# Shaping a minibinder for a thiamine pyrophosphate-dependent enzyme

The starting design is a 94-residue helical minibinder that rests its first and third helices against a thiamine pyrophosphate-dependent enzyme from Actinomycetes, possibly a single domain of it.

Target sequence: MATRTAIARTAVATASRRGWPLFTGNGLLCREVMTLADPGQHPVLPLHGGMGLAGGVAAGYLLARPNSGAIVLEGDGNHLMGWGCAQLIGALGLPLVHIVSSNGIYRSTGGQRVPGPSDTDRVHAAAKVLGYRHAFSSSTADELHDALAQAVLLDGPSLLYVTEDPAPQAPPRSAFVTADYAEALTKSVALTTGPSEHGERARGRSGWGER

Starting binder: HDDDDDDIFVMKFIYGVQVKIAFLVKMIFQAKNFKEVYKDAKKLYKRVKKVLKKKKNLSEEQRIMLKNLVKVLKDILEFLKIQIKKDDDDDDDD

Here is the predicted structure of the unmutated complex.
């Protein structure tokens, strides 16, 4: 299993390395990302309290920046709440990697079952229904890292399930709020309207990735 | 009018609002006229609040989803108010 901290760390690092923004909508996962990154430090937008809407916000970003990609990180309960956003992502074929963190508990909600940690066939079936081109199931932080490294190179959208290790302690509350991250990210996007210093126009951002 | 028709209407409305939020966010990242985006977001916010308040037969899941949409739209409106105020205060750069 992977801890919330390890999942968040892997997602933030991959987002920065790829030059893609990370959007989160889960309360505890969102707080983990906020602990790892101050506004503007990494390309992240934690949507604390935006249950199920991280995919919709990421879709909006990609509609504004079609030559980019995006990473979404949310809990499996949030994913169910945002089914309309997931259907939009699949229907538009957006270049998006969608990470769903499962706490190892299978839930039946009205007649829709959330896939379990080792239920690869159910993850692939969910991806097919949503119109996601790729699906991965991960049960460790290393498996998630490898799946993410692969998925950001594929034509999306990709659906990644990761098994979350239960943790009793919530991460500390951040001194920042979602609006601080939104301001930093929207300023960064606005500043990329001029010519790039390298031949690639739509991909990396200066100062975001590891060098 | 059947409860099934109300269920379908509410779910279509919820998914439609999720899509409309994506387009509001598109406009924010394009750095377009924030006053126009605010007007559209406020209209959508009022519609969601009206559905949450007036529909009598909302399931608990639908109620949670609508409350969540209200919260997100409120946060979008507050962000836009801040950006509009900063634009008005920063006129001396131009």
């Amino acid at each position: 299993m992977a801890t919330r901290t390890a999942i968040a760390r892997t997602a933030v690092a991959t987002a920065s390395r790829r030059g893609w923004p990370l959007f989160t909508g889960n309360g505890l996962l969102c707080r983990e990302v906020m602990t790892l990154a101050d506004p503007g430090q990494h390309p992240v937008l934690p949507l604390h309290g935006g249950m199920g809407l991280a995919g919709g916000v990421a879709a909006g970003y990609l509609l504004a920046r079609p030559n980019s990609g995006a990473i979404v990180l949310e809990g499996d309960g949030n994913h169910l709440m945002g089914w309309g956003c997931a259907q939009l992502i699949g229907a538009l074929g957006l270049p998006l990697v969608h990470i769903v963190s499962s706490n190892g508990i299978y839930r039946s909600t009205g007649g829709q079952r959330v896939p379990g940690p080792s239920d690869t066939d159910r993850v692939h079936a969910a991806a097919k229904v949503l119109g996601y081109r790729h699906a991965f199931s991960s049960s460790t932080a290393d498996e998630l890292h490898d799946a993410l490294a692969q998925a950001v190179l594929l034509d999306g959208p990709s659906l990644l399930y990761v098994t979350e290790d239960p943790a009793p302690q919530a991460p500390p509350r951040s001194a920042f709020v979602t609006a601080d991250y939104a301001e930093a990210l929207t300023k960064s996007v606005a500043l990329t309207t001029g010519p790039s210093e390298h031949g690639e126009r739509a991909r990396g951002r200066s100062g975001w990735g590891e060098r | 009018h059947d409860d099934d028709d109300d269920d379908i209407f509410v779910m279509k409305f919820i998914y439609g609002v999720q899509v409309k939020i994506a387009f509001l966010v598109k406009m924010i990242f394009q750095a377009k006229n924030f006053k126009e985006v605010y007007k559209d977001a406020k209209k959508l916010y009022k519609r969601v609040k009206k559905v949450l308040k007036k529909k009598k037969n909302l399931s608990e899941e639908q109620r949670i989803m609508l409350k969540n949409l209200v919260k997100v739209l409120k946060d979008i409106l507050e962000f836009l108010k801040i950006q509009i105020k900063k634009d008005d205060d920063d006129d001396d750069d131009d």

Binder helix 1 lies along the target's Leu53 to Ala64, a helical surface rich in glycine and alanine. Helix 3 runs from the target's Met51 and Met81 to its Ala182 and Glu183. All structures and outcomes here are computed, not measured. Each trial edits the template, meaning the best design so far.

## The two contact helices

What happens with p.Lys26Ile, where the binder's lysine lies across target Gly60, Leu63 and Ala64? The variant is predicted to bind far worse, and no reliable pose emerges. Even this nonpolar patch may need lysine's flexible reach or its charged tip.

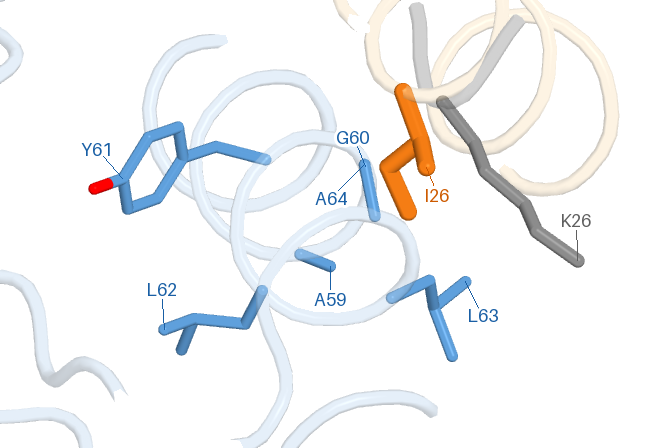
p.Lys26Ile, laid onto the earlier pose near target Gly60, Leu63 and Ala64, with the old side chain gray, the new one orange and target residues blue. Dashes in these pictures mark polar contacts in a single prediction; the text follows the consensus of the predictions, so the two can differ.

How does p.Asn68Ser/p.Phe79Trp fare, given that Asn68 hydrogen-bonds to the backbone of target Met51 and Phe79 touches target Ala182 and Glu183? The pair is predicted to strengthen binding and becomes the template. Ser68 only grazes the target loop, while Trp79 covers target Ala182, Leu185, Thr186 and Val189 and hydrogen-bonds to Thr186. The larger ring and its NH plausibly help, though neither edit is tested alone.

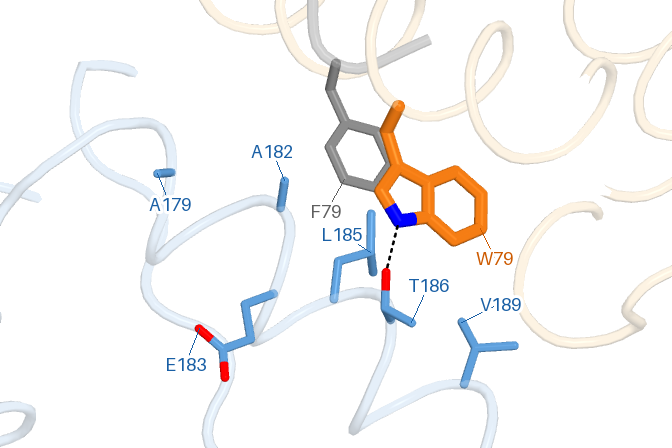
p.Phe79Trp beside target Ala182, Leu185, Thr186 and Val189.

Can leucine stand in for the methionine touching target Met81, as in p.Met65Leu? This edit ranks lower. Leu65 keeps that contact, but binder Gln18 loses a hydrogen bond to the backbone of target Cys85. A branched side chain may fit less easily here.

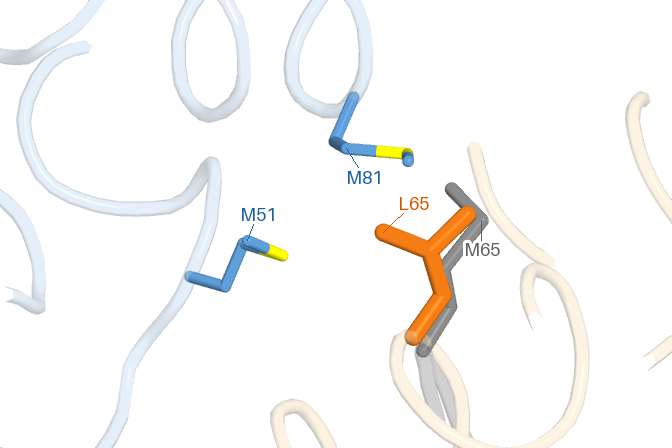
p.Met65Leu with target Met51 and Met81.

What about p.Phe29Met/p.Phe34Met, where Phe29 sits against target residues including Leu45, Tyr61 and Val189, and Phe34 has no steady contact? The change is computed to be unfavorable. Met29 retains Tyr61 and Val189 but loses Leu45, and binder Trp79 loses target Leu185 and Val189. The ring may support this hydrophobic cluster, although Met34, still off the interface, could also matter.

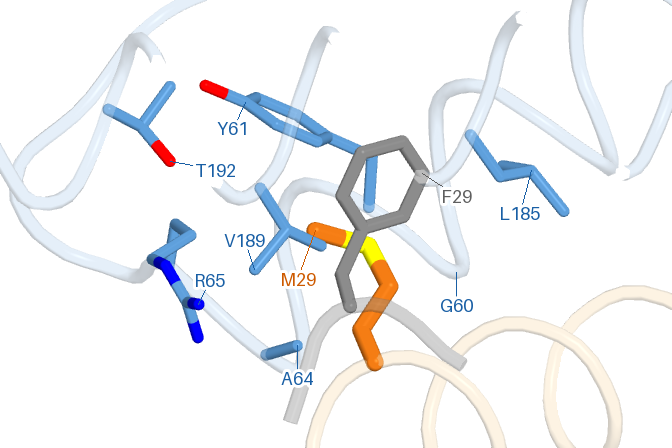
p.Phe29Met among target Tyr61, Ala64, Arg65 and Val189.

What follows from p.Tyr15Leu/p.Lys71Ala, which shortens the tyrosine on target Trp83 and Gly84 and the lysine on target Gly49? The variant is predicted to bind worse. Both glycine contacts persist, but Leu15 does not reach Trp83. Reduced coverage at either site could be responsible.

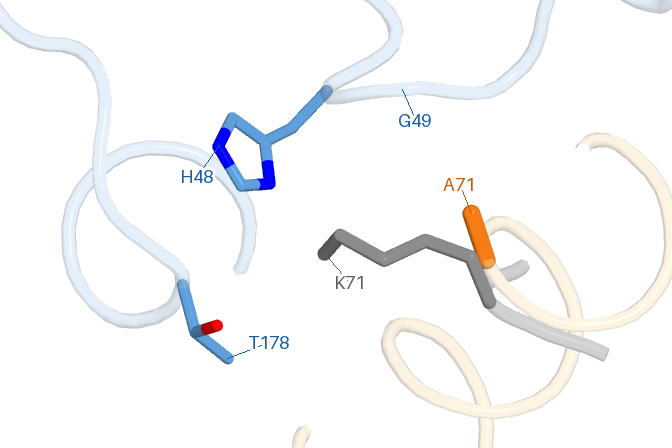
p.Lys71Ala near target His48 and Gly49.

## Around target Gly56 and the neighboring surfaces

What does p.Ala22Met do where the binder's alanine faces target Gly56? It is predicted to be beneficial and joins the template. The pose shifts, and Met22 reaches target Ala59, Leu63 and Leu88 as well as Gly56. Glycine has no side chain, so it probably leaves a hollow that methionine fills better than alanine.

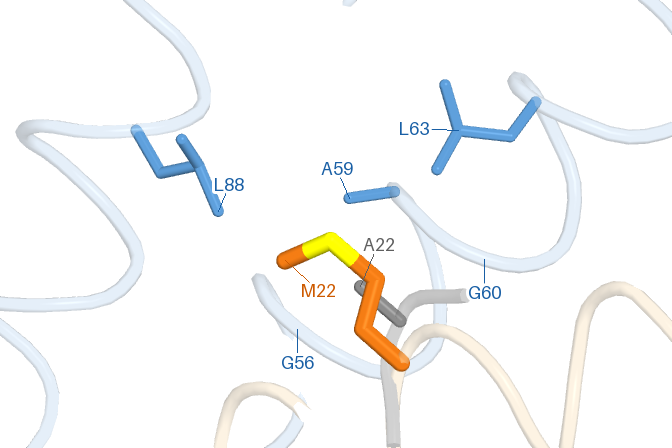
p.Ala22Met with target Gly56, Ala59, Leu63 and Leu88.

How does p.Glu61Met/p.Lys86Glu compare, when Glu61 brushes target Met81 and Lys86 forms a salt bridge with target Glu183, close to target Lys187? It ranks far lower. Neither new residue holds a steady contact, and binder Ile82 loses Glu183. Removing the salt bridge is a likely cost, but Met61 may share the blame.

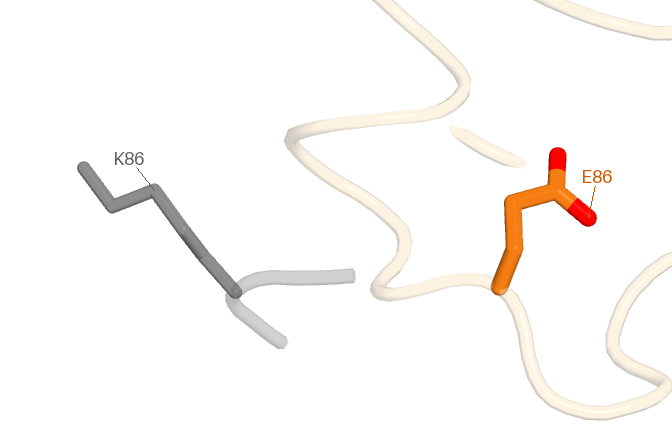
p.Lys86Glu, with the old binder laid onto the new pose and no target residue close enough to draw.

What comes of adding one carbon to the valine on target Leu53, through p.Val72Ile? The edit is predicted to weaken binding sharply. Ile72 keeps Leu53 and also touches target Gly50. The contacts alone do not explain the drop, though crowding against the loop is possible.

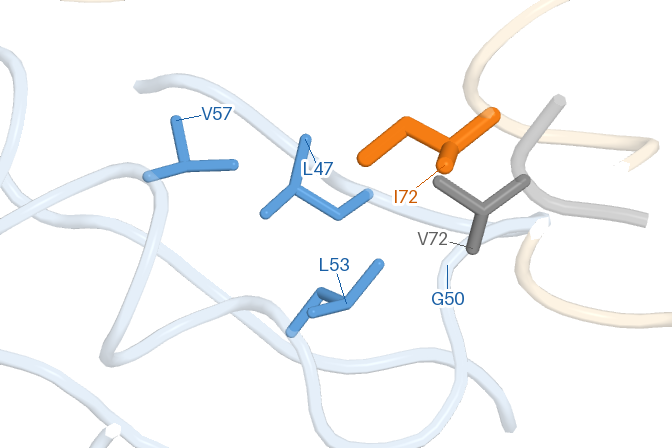
p.Val72Ile beside target Gly50 and Leu53.

## The His48 loop and the Thr178 helix

Where does p.Ile8Glu/p.Asp75Glu lead, with Ile8 making no steady contact and Asp75 resting on target Thr178? The pair is computed to be unfavorable. Glu75 hydrogen-bonds to the backbone of target His48, while binder Lys71 loses its own bond there, so one may simply displace the other. Glu8 stays off the target but could affect the binder's fold.

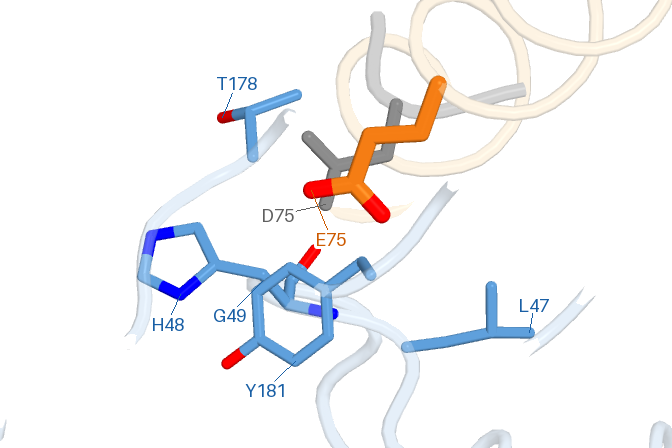
p.Asp75Glu near target His48 and Thr178.

And p.Phe23Asn/p.Lys86Glu, which replaces the ring on target Leu63 and the lysine paired with target Glu183? This variant is predicted to be deleterious. Asn23 loses Leu63, Glu86 sits near the like-charged Glu183, and binder Gln83 loses its hydrogen bond to that glutamate. Lost packing and repulsion could both contribute.

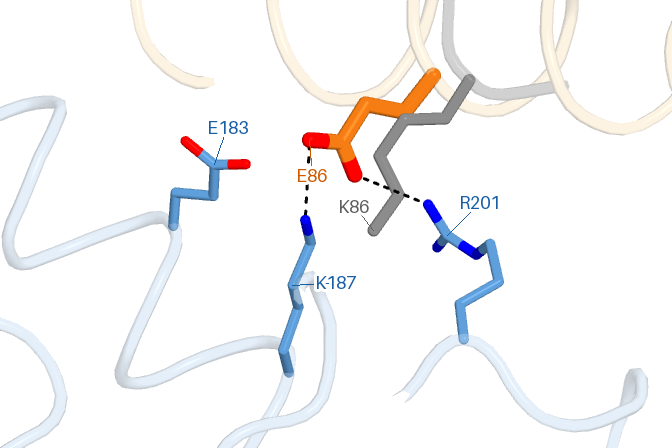
p.Lys86Glu with target Glu183 and Lys187.

What is the effect of p.Gln18Glu/p.Asp75Glu, where Gln18 touches target Leu53 and Cys85 and Asp75 touches target Thr178? It is predicted to be roughly neutral, so the template stays. Glu18 keeps the same neighbors. Glu75 hydrogen-bonds to Thr178 and the backbone of target His48, but binder Ser68 and Lys71 lose their bonds to that loop. Gains and losses may cancel.

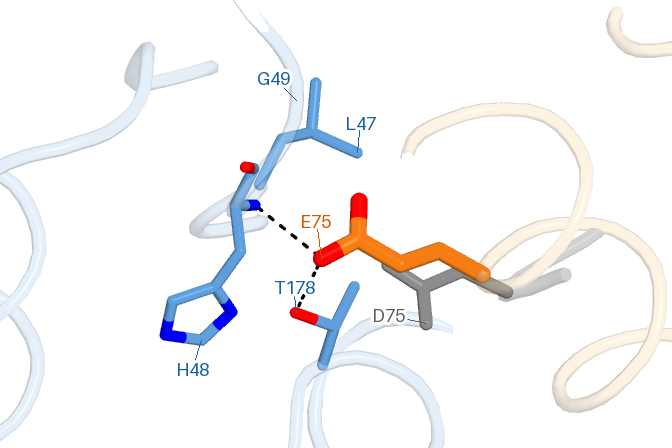
p.Asp75Glu among target Leu47, His48 and Thr178.

## The Met51 loop and the Gly60 patch

How does p.Phe29Lys/p.Ser68Tyr turn out, given that Phe29 nestles against target Tyr61, Leu185 and Val189, and Ser68 hydrogen-bonds to the backbone of target Gly49 and Met51? It is predicted to bind far worse, and the model finds no convincing pose. A charge in the hydrophobic cluster or a bulky ring against the loop could each be disruptive.

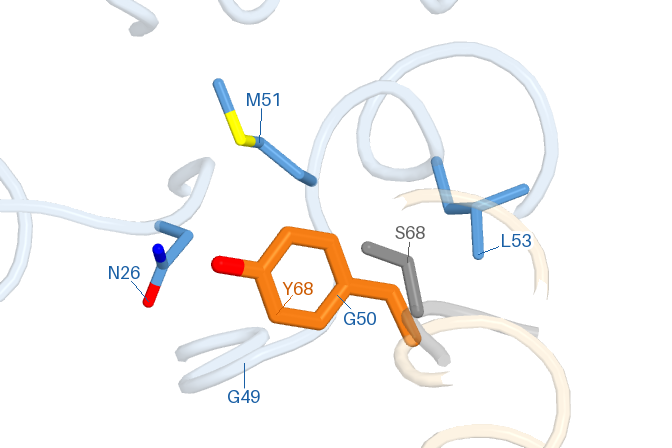
p.Ser68Tyr, laid onto the earlier pose near target Gly49, Gly50 and Met51.

What does reversing the charge over target Gly60, Leu63 and Ala64 do, as in p.Lys26Glu? The edit is computed to be strongly unfavorable. Glu26 touches the same residues, but the pose shifts and binder Ile82 loses target Glu183. As with isoleucine, the missing length or positive charge may be the cause.

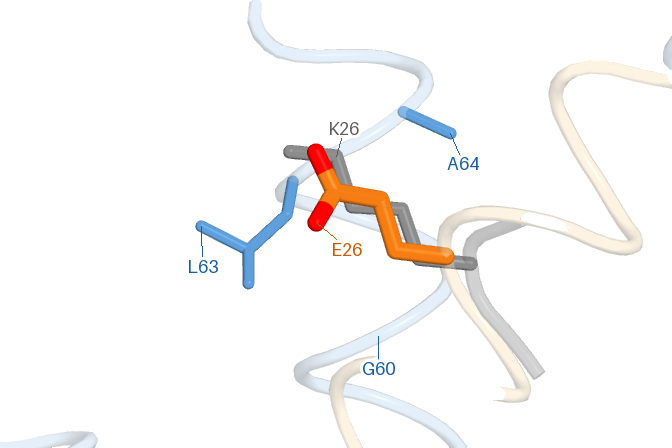
p.Lys26Glu by target Gly60, Leu63 and Ala64, with the old binder laid onto the new pose.

What about p.Ser68Thr, which adds a methyl group to the serine bonded to target Gly49 and Met51? It ranks far lower. Thr68 touches target Gly50, Met51 and Met81, but the backbone hydrogen bonds disappear. The methyl probably keeps the hydroxyl from settling against the loop.

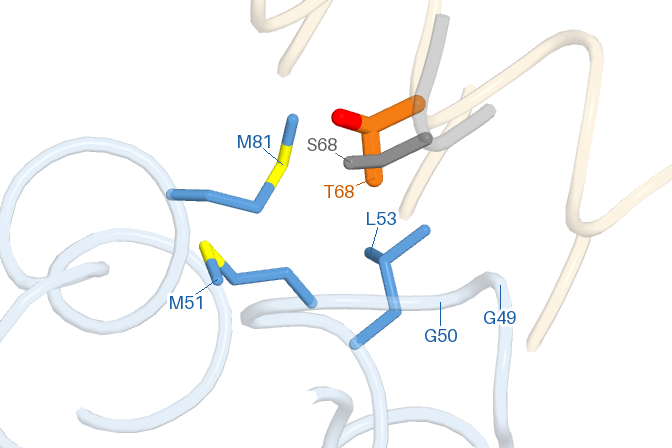
p.Ser68Thr with target Gly49, Gly50, Met51 and Met81.

How does p.Lys26Leu/p.Ile64Glu fare, with Lys26 spanning target Gly60, Leu63 and Ala64, and Ile64 touching target Met81? The pair is predicted to weaken binding greatly. Leu26 misses Gly60, Glu64 leaves Met81, and binder Phe23 and Gln30 lose target Leu63 and Ala64, respectively. This fits a preference for lysine at 26, though Glu64 may add to the loss.

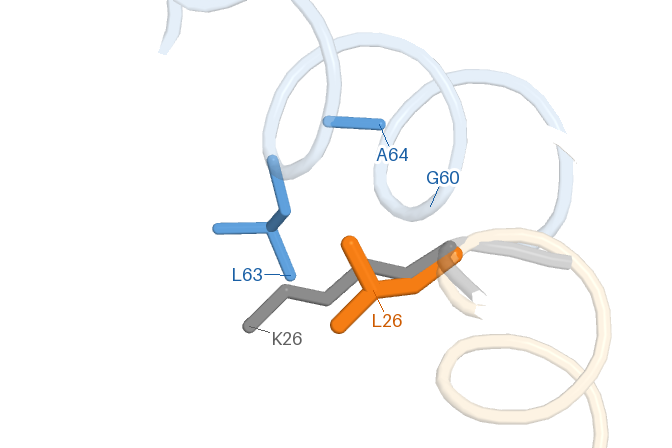
p.Lys26Leu beside target Gly60, Leu63 and Ala64.

## What the target favors

The best design carries p.Ala22Met/p.Asn68Ser/p.Phe79Trp. It ranks higher than the start, and its interface is predicted with confidence.

Final binder: HDDDDDDIFVMKFIYGVQVKIMFLVKMIFQAKNFKEVYKDAKKLYKRVKKVLKKKKNLSEEQRIMLKSLVKVLKDILEWLKIQIKKDDDDDDDD

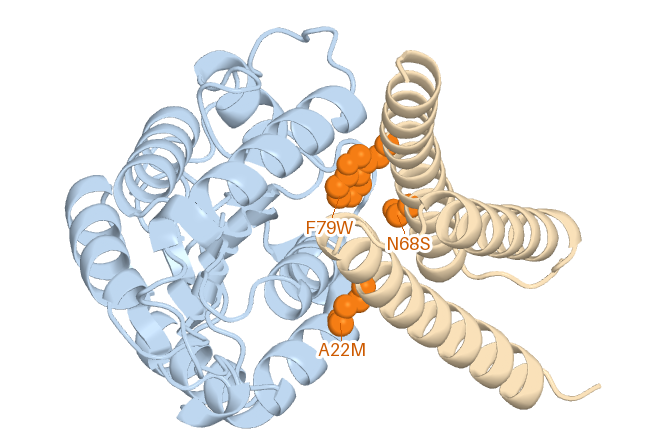
The final complex, with the target pale blue, the binder pale orange and the side chains that differ from the start as orange spheres.

On binder helix 1, the predictions favor a long hydrophobic residue at 22 over target Gly56, and lysine at 26 across target Gly60, Leu63 and Ala64. Paired edits suggest, less firmly, keeping the aromatic rings at 15, 23 and 29.

On helix 3, they favor methionine at 65 against target Met81, a small serine at 68 that bonds to the loop backbone, and valine at 72 on target Leu53. Tryptophan at 79 by target Thr186 and lysine at 86 opposite target Glu183 also appear to suit, on evidence from paired edits.

The predictions argue against replacing Lys26, adding bulk at 68 or 72, and probably against an acid at 86. Extra size seems useful where the target leaves room, but beside its glycine loop even one added carbon is predicted to cost a great deal.